Designing a minibinder against a bacterial DUF2272 protein

A phenylalanine sits in a loop of our target, a bacterial DUF2272 domain-containing protein, and a 74-residue minibinder gathers hydrophobic side chains around its ring. All structures here are predicted, and every verdict on binding is computed from those models rather than measured.

The target sequence: MGDGWFKVKAKADGDGELKTGFVKSQFLRPPVSDNREKLIASVHKQFTRFKRGLGKENVEPFSGYVEEMWRAIGVNNLDGTDTDVPWSAAAISFMIRKAGDEYSKFRFAAAHSKYVHHAIKARDNDDTSVPFWGYRLHEVRPEIGDTVARDNTNFGPLVTYDVARQLDTYRSHTDIVVQVDTVNNVLLAIGDNVSNSVSVTKYALAPGDFVSDSGLTFAILKNITDGPPAIV

The starting binder: MVDFDKMTDEEVKEYAENSPDKKSIYKKYLWKLWLKEKGIPEDEAVFDVNDPEINKELVEIAKSKGIDVSDFLN

That phenylalanine is the target's F155, surrounded by binder residues L30, L58, V59, V69, F72 and L73. From the binder's second helix, W31 lies against target P157 and L158, K27 forms a salt bridge with target D151, and K28 hydrogen-bonds to the target backbone from D213 to G215. Each round mutates the working design, the best so far, and is compared with it.

Round 1 makes D21Y in a binder loop and V59I in helix 3, and the pair is expected to help. D21 only grazes target S214, whereas Y21 rests against D13, S214 and G215 and hydrogen-bonds to D13. I59 keeps the valine's contact with target F155. Replacing a negative charge near the target's aspartates with a broad ring is plausibly favorable, but the mutations cannot be credited separately. Both enter the working design.

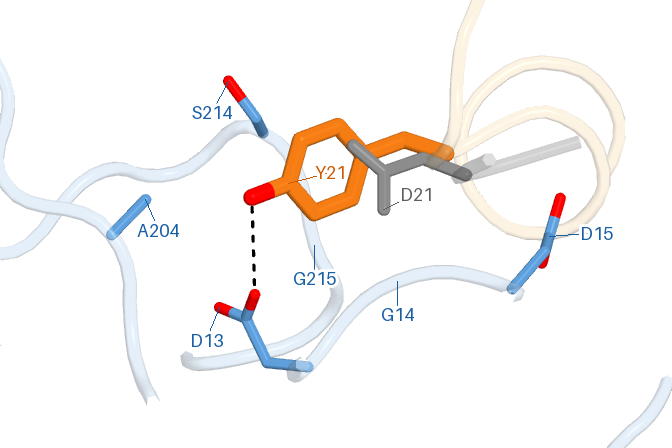
D21Y, with the old side chain gray, the new one orange, and target residues including D13, S214 and G215 blue. Dashes in these pictures mark polar contacts in a single prediction; some don't hold up in repeat predictions, and the text doesn't count them.

Round 2 combines K23H and W31I in helix 2, for a large predicted loss. K23 only brushes target D15, while W31 covers target P157 and L158. The variant cannot be placed reliably, so its contacts are unknown. Losing a flat ring against proline is a reasonable suspect, though K23H may contribute. Neither is kept.

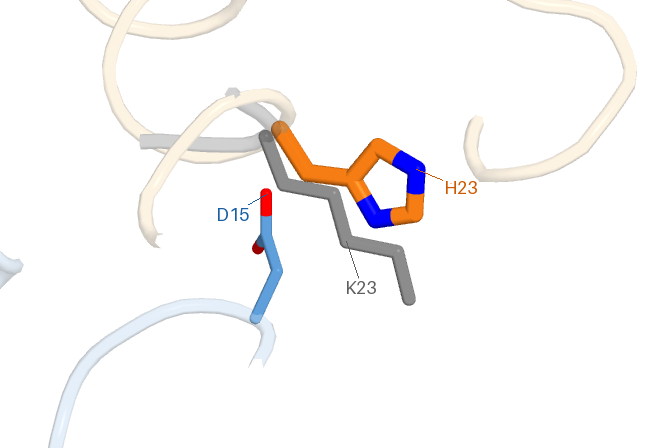
K23H near target D15, with the variant laid onto the earlier pose.

Round 3 tries K23R with K27L, in the same helix, and ranks far worse. No dependable pose emerges. Leucine can supply neither K27's salt bridge to target D151 nor its hydrogen bond to T153, which may explain the result, although the arginine's effect is not separated. Both are dropped.

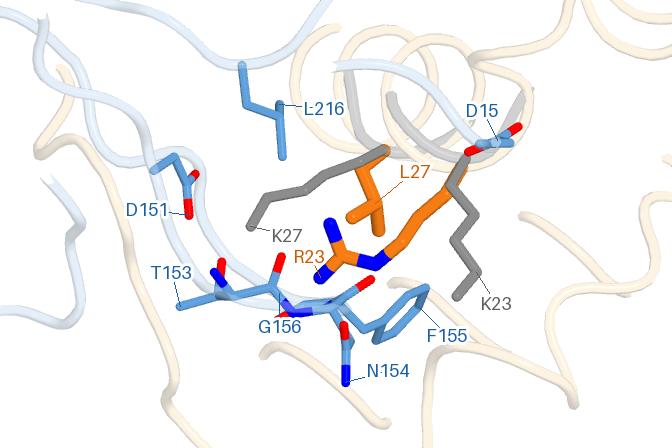
K27L and K23R overlaid on the earlier pose, with target residues including D15, D151 and T153.

In round 4, I54M in helix 3 is predicted to bind much worse. I54 touches target P157, and with methionine the binder's placement becomes uncertain. Perhaps a stiff, branched side chain supports this patch better than a flexible one. Isoleucine stays.

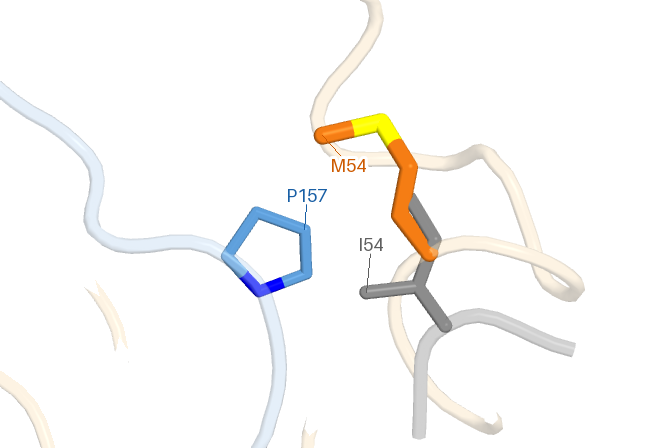
I54M beside target P157.

Round 5 makes the loop mutation D48E, and the predicted effect is strongly negative. D48 hardly reaches target P157, and E48 has no lasting partner. Elsewhere, the binder's Y21 and K28 lose hydrogen bonds to target D13 and D213, respectively. The local contacts do not explain so large an effect, and aspartate is retained.

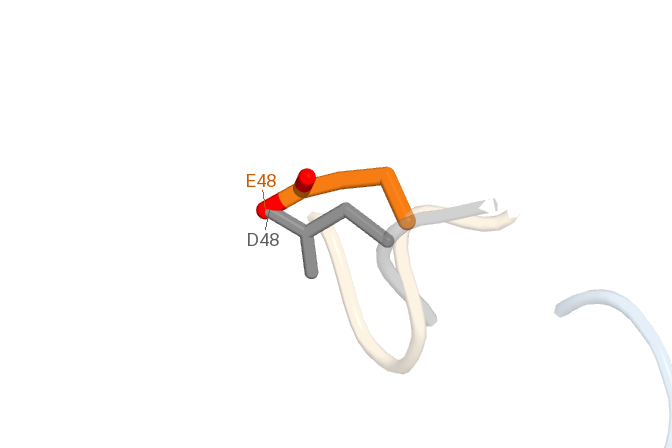
D48E, with no target residue close enough to draw.

Round 6 changes its neighbor with F47W, which is expected to hurt. F47 has no steady hold on the target, and W47 merely skims V163 and L167. Binder S24 gains hydrogen bonds, but binder V46 loses its contact with target V163. The larger ring may disturb the loop while burying little, and it is not kept.

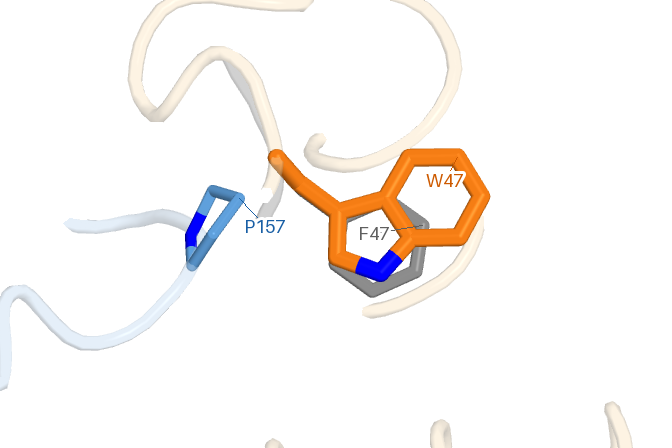
F47W, shown with target P157.

Round 7 pairs the loop mutations Y21A and V69A, and the predicted loss is large. Y21 lies against target D13, S214 and G215, and V69 against F155, but the variant has no trustworthy pose. Alanine probably leaves gaps at both places, and we cannot tell which matters more. The working design is unchanged.

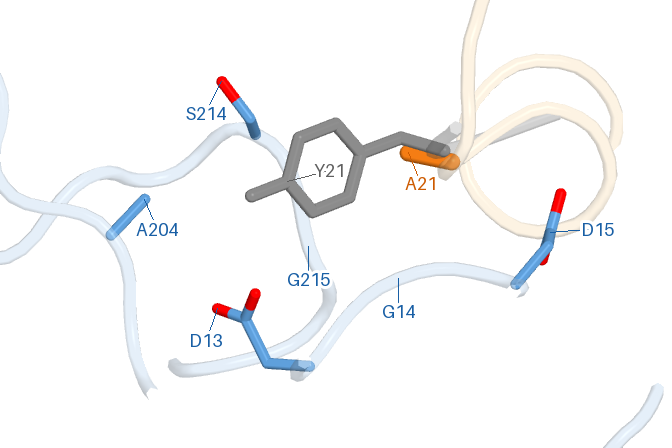
Y21A superimposed on the earlier pose, near target D13, S214 and G215.

Round 8 introduces V49I in the loop before helix 3, for a predicted gain. Valine touches target P157, while isoleucine also reaches V163 and L167. Binder V46 gives up its contacts in that area, and binder A45 meets target Q166. The extra carbon appears to let one side chain span a hydrophobic patch. V49I is carried forward.

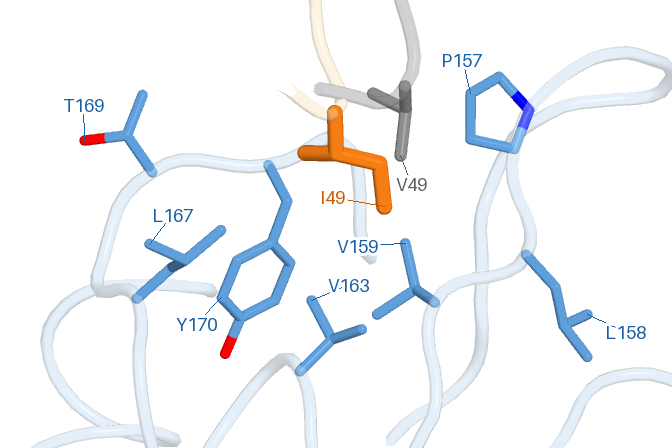
V49I among target residues including P157, V163 and L167.

In round 9, S24D in helix 2 ranks worse. Both side chains sit against target G215 and L216, but the backbone of binder K22 loses its hydrogen bond to target D15. A new negative charge near that aspartate may be unwelcome. Serine remains.

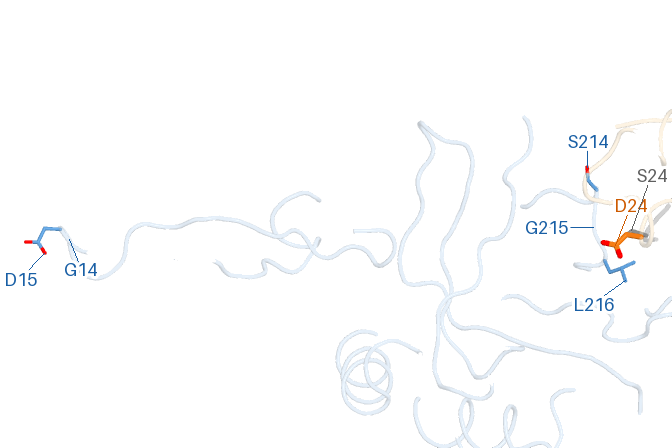
S24D with target residues including D15, G215 and L216.

Round 10 places L73Y in the binder's terminal loop and is expected to hurt considerably. Tyrosine keeps leucine's contact with target F155 and adds N154, yet the backbones of binder K22 and K23 lose hydrogen bonds to target D15. A bulkier, more polar group may fit the F155 cluster poorly and strain the wider interface. It is discarded.

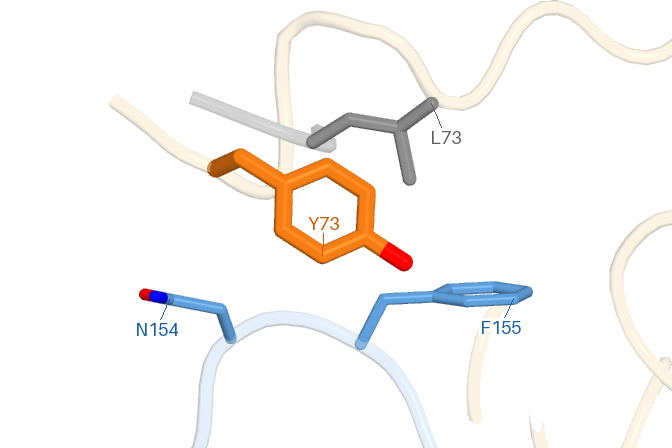
L73Y beside target N154 and F155.

Round 11 combines L73Y with the loop mutation D43E, and the variant is predicted to bind far worse. The pose shifts, and neither new residue holds a target contact, where D43 grazed D162 and L73 met F155. L73Y is damaging alone, so the effect of D43E remains unclear. Neither is adopted.

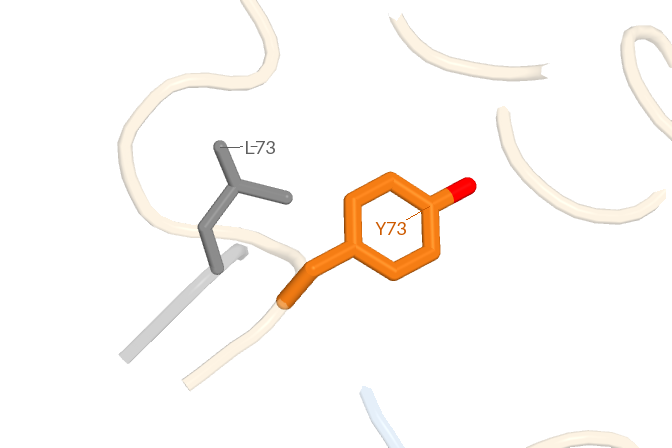
L73Y with the old binder laid onto the new pose and no target residue near enough to draw.

Round 12 tests F47K in the loop before helix 3, and the predicted effect is positive. F47 by now brushes target Q166 and L167, while K47 makes no persistent contact. Nearby, the backbones of binder D43 and A45 gain hydrogen bonds to Q166, and A45 meets L167, although some contacts elsewhere disappear. Since tryptophan ranks worse here, a flexible, water-loving side chain may let the loop settle better than an aromatic one. K47 joins the working design.

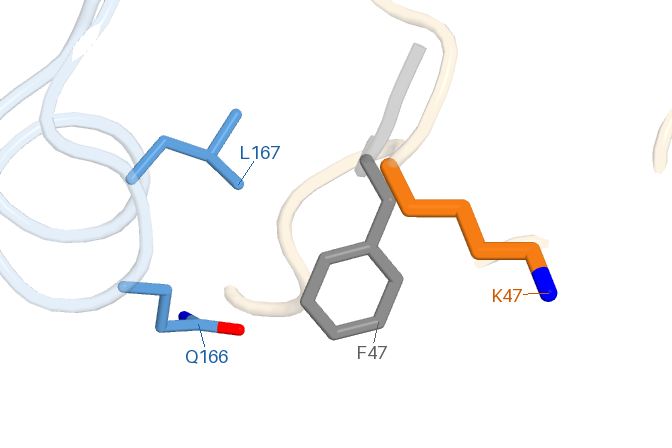
F47K near target Q166 and L167.

Round 13 makes W31Y in helix 2 and ranks much worse. Tyrosine still touches target P157 and L158, but binder K27 and K28 lose hydrogen bonds to the target backbone at T153 and S214. The smaller ring may seat the helix differently. Tryptophan stays.

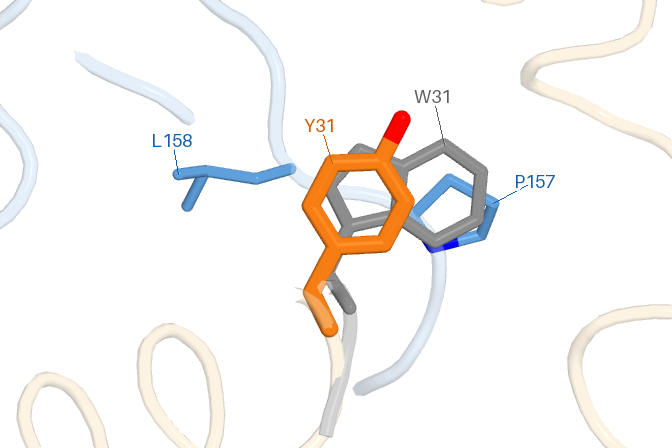
W31Y against target P157 and L158.

In round 14, the loop mutation P20N leaves predicted binding about level. Proline has no stable target contact and asparagine only grazes target D15, consistent with a position at the rim. The working design keeps proline.

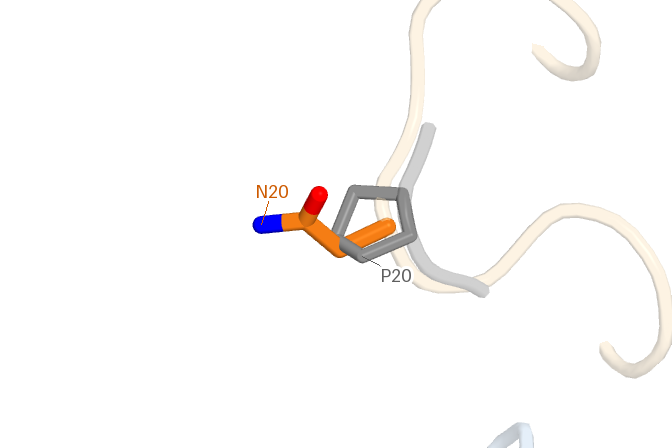
P20N, with no target residue within drawing range.

Round 15 tries W31F in helix 2, a large predicted loss. The binder adopts a different pose, with F31 against target N154 and F155 instead of P157 and L158. Together with the tyrosine result, this suggests that being aromatic is not enough and that the site suits tryptophan's larger double ring. The mutation is dropped.

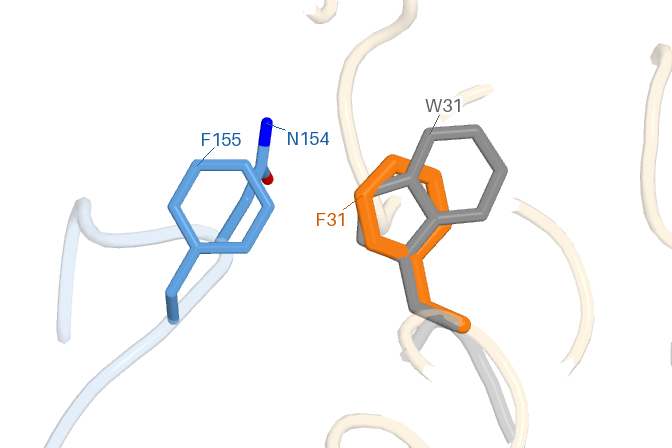
W31F with target N154 and F155, the old binder laid onto the new pose.

The best design overall comes from round 12. It carries D21Y, F47K, V49I and V59I, has a confidently modelled interface, and is predicted to bind far better than the start.

Its sequence: MVDFDKMTDEEVKEYAENSPYKKSIYKKYLWKLWLKEKGIPEDEAVKDINDPEINKELIEIAKSKGIDVSDFLN

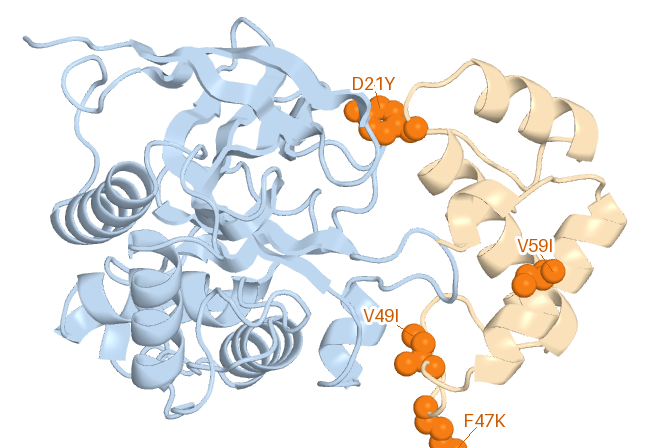
The final complex, with the target pale blue, the binder pale orange and side chains that differ from the start as orange spheres.

The predictions favor a hydrophobic cup around target F155, built from binder L30, L58, I59, V69, F72 and L73. Beside it, they favor tryptophan at binder position 31 over target P157 and L158, isoleucine at 54 against P157, and isoleucine at 49 reaching V163 and L167. Binder K27 and K28 provide the modelled polar anchors, to target D151 and T153 and to the backbone from D213 to G215. On the binder's flanks, the preferred residues are serine at 24, tyrosine at 21 (never tested alone), and lysine rather than an aromatic ring at 47, with the nearby backbone bonding to target Q166. The predictions argue against a negative charge at 24, a smaller ring at 31 and tyrosine at 73, and even against the mild-looking D48E and I54M.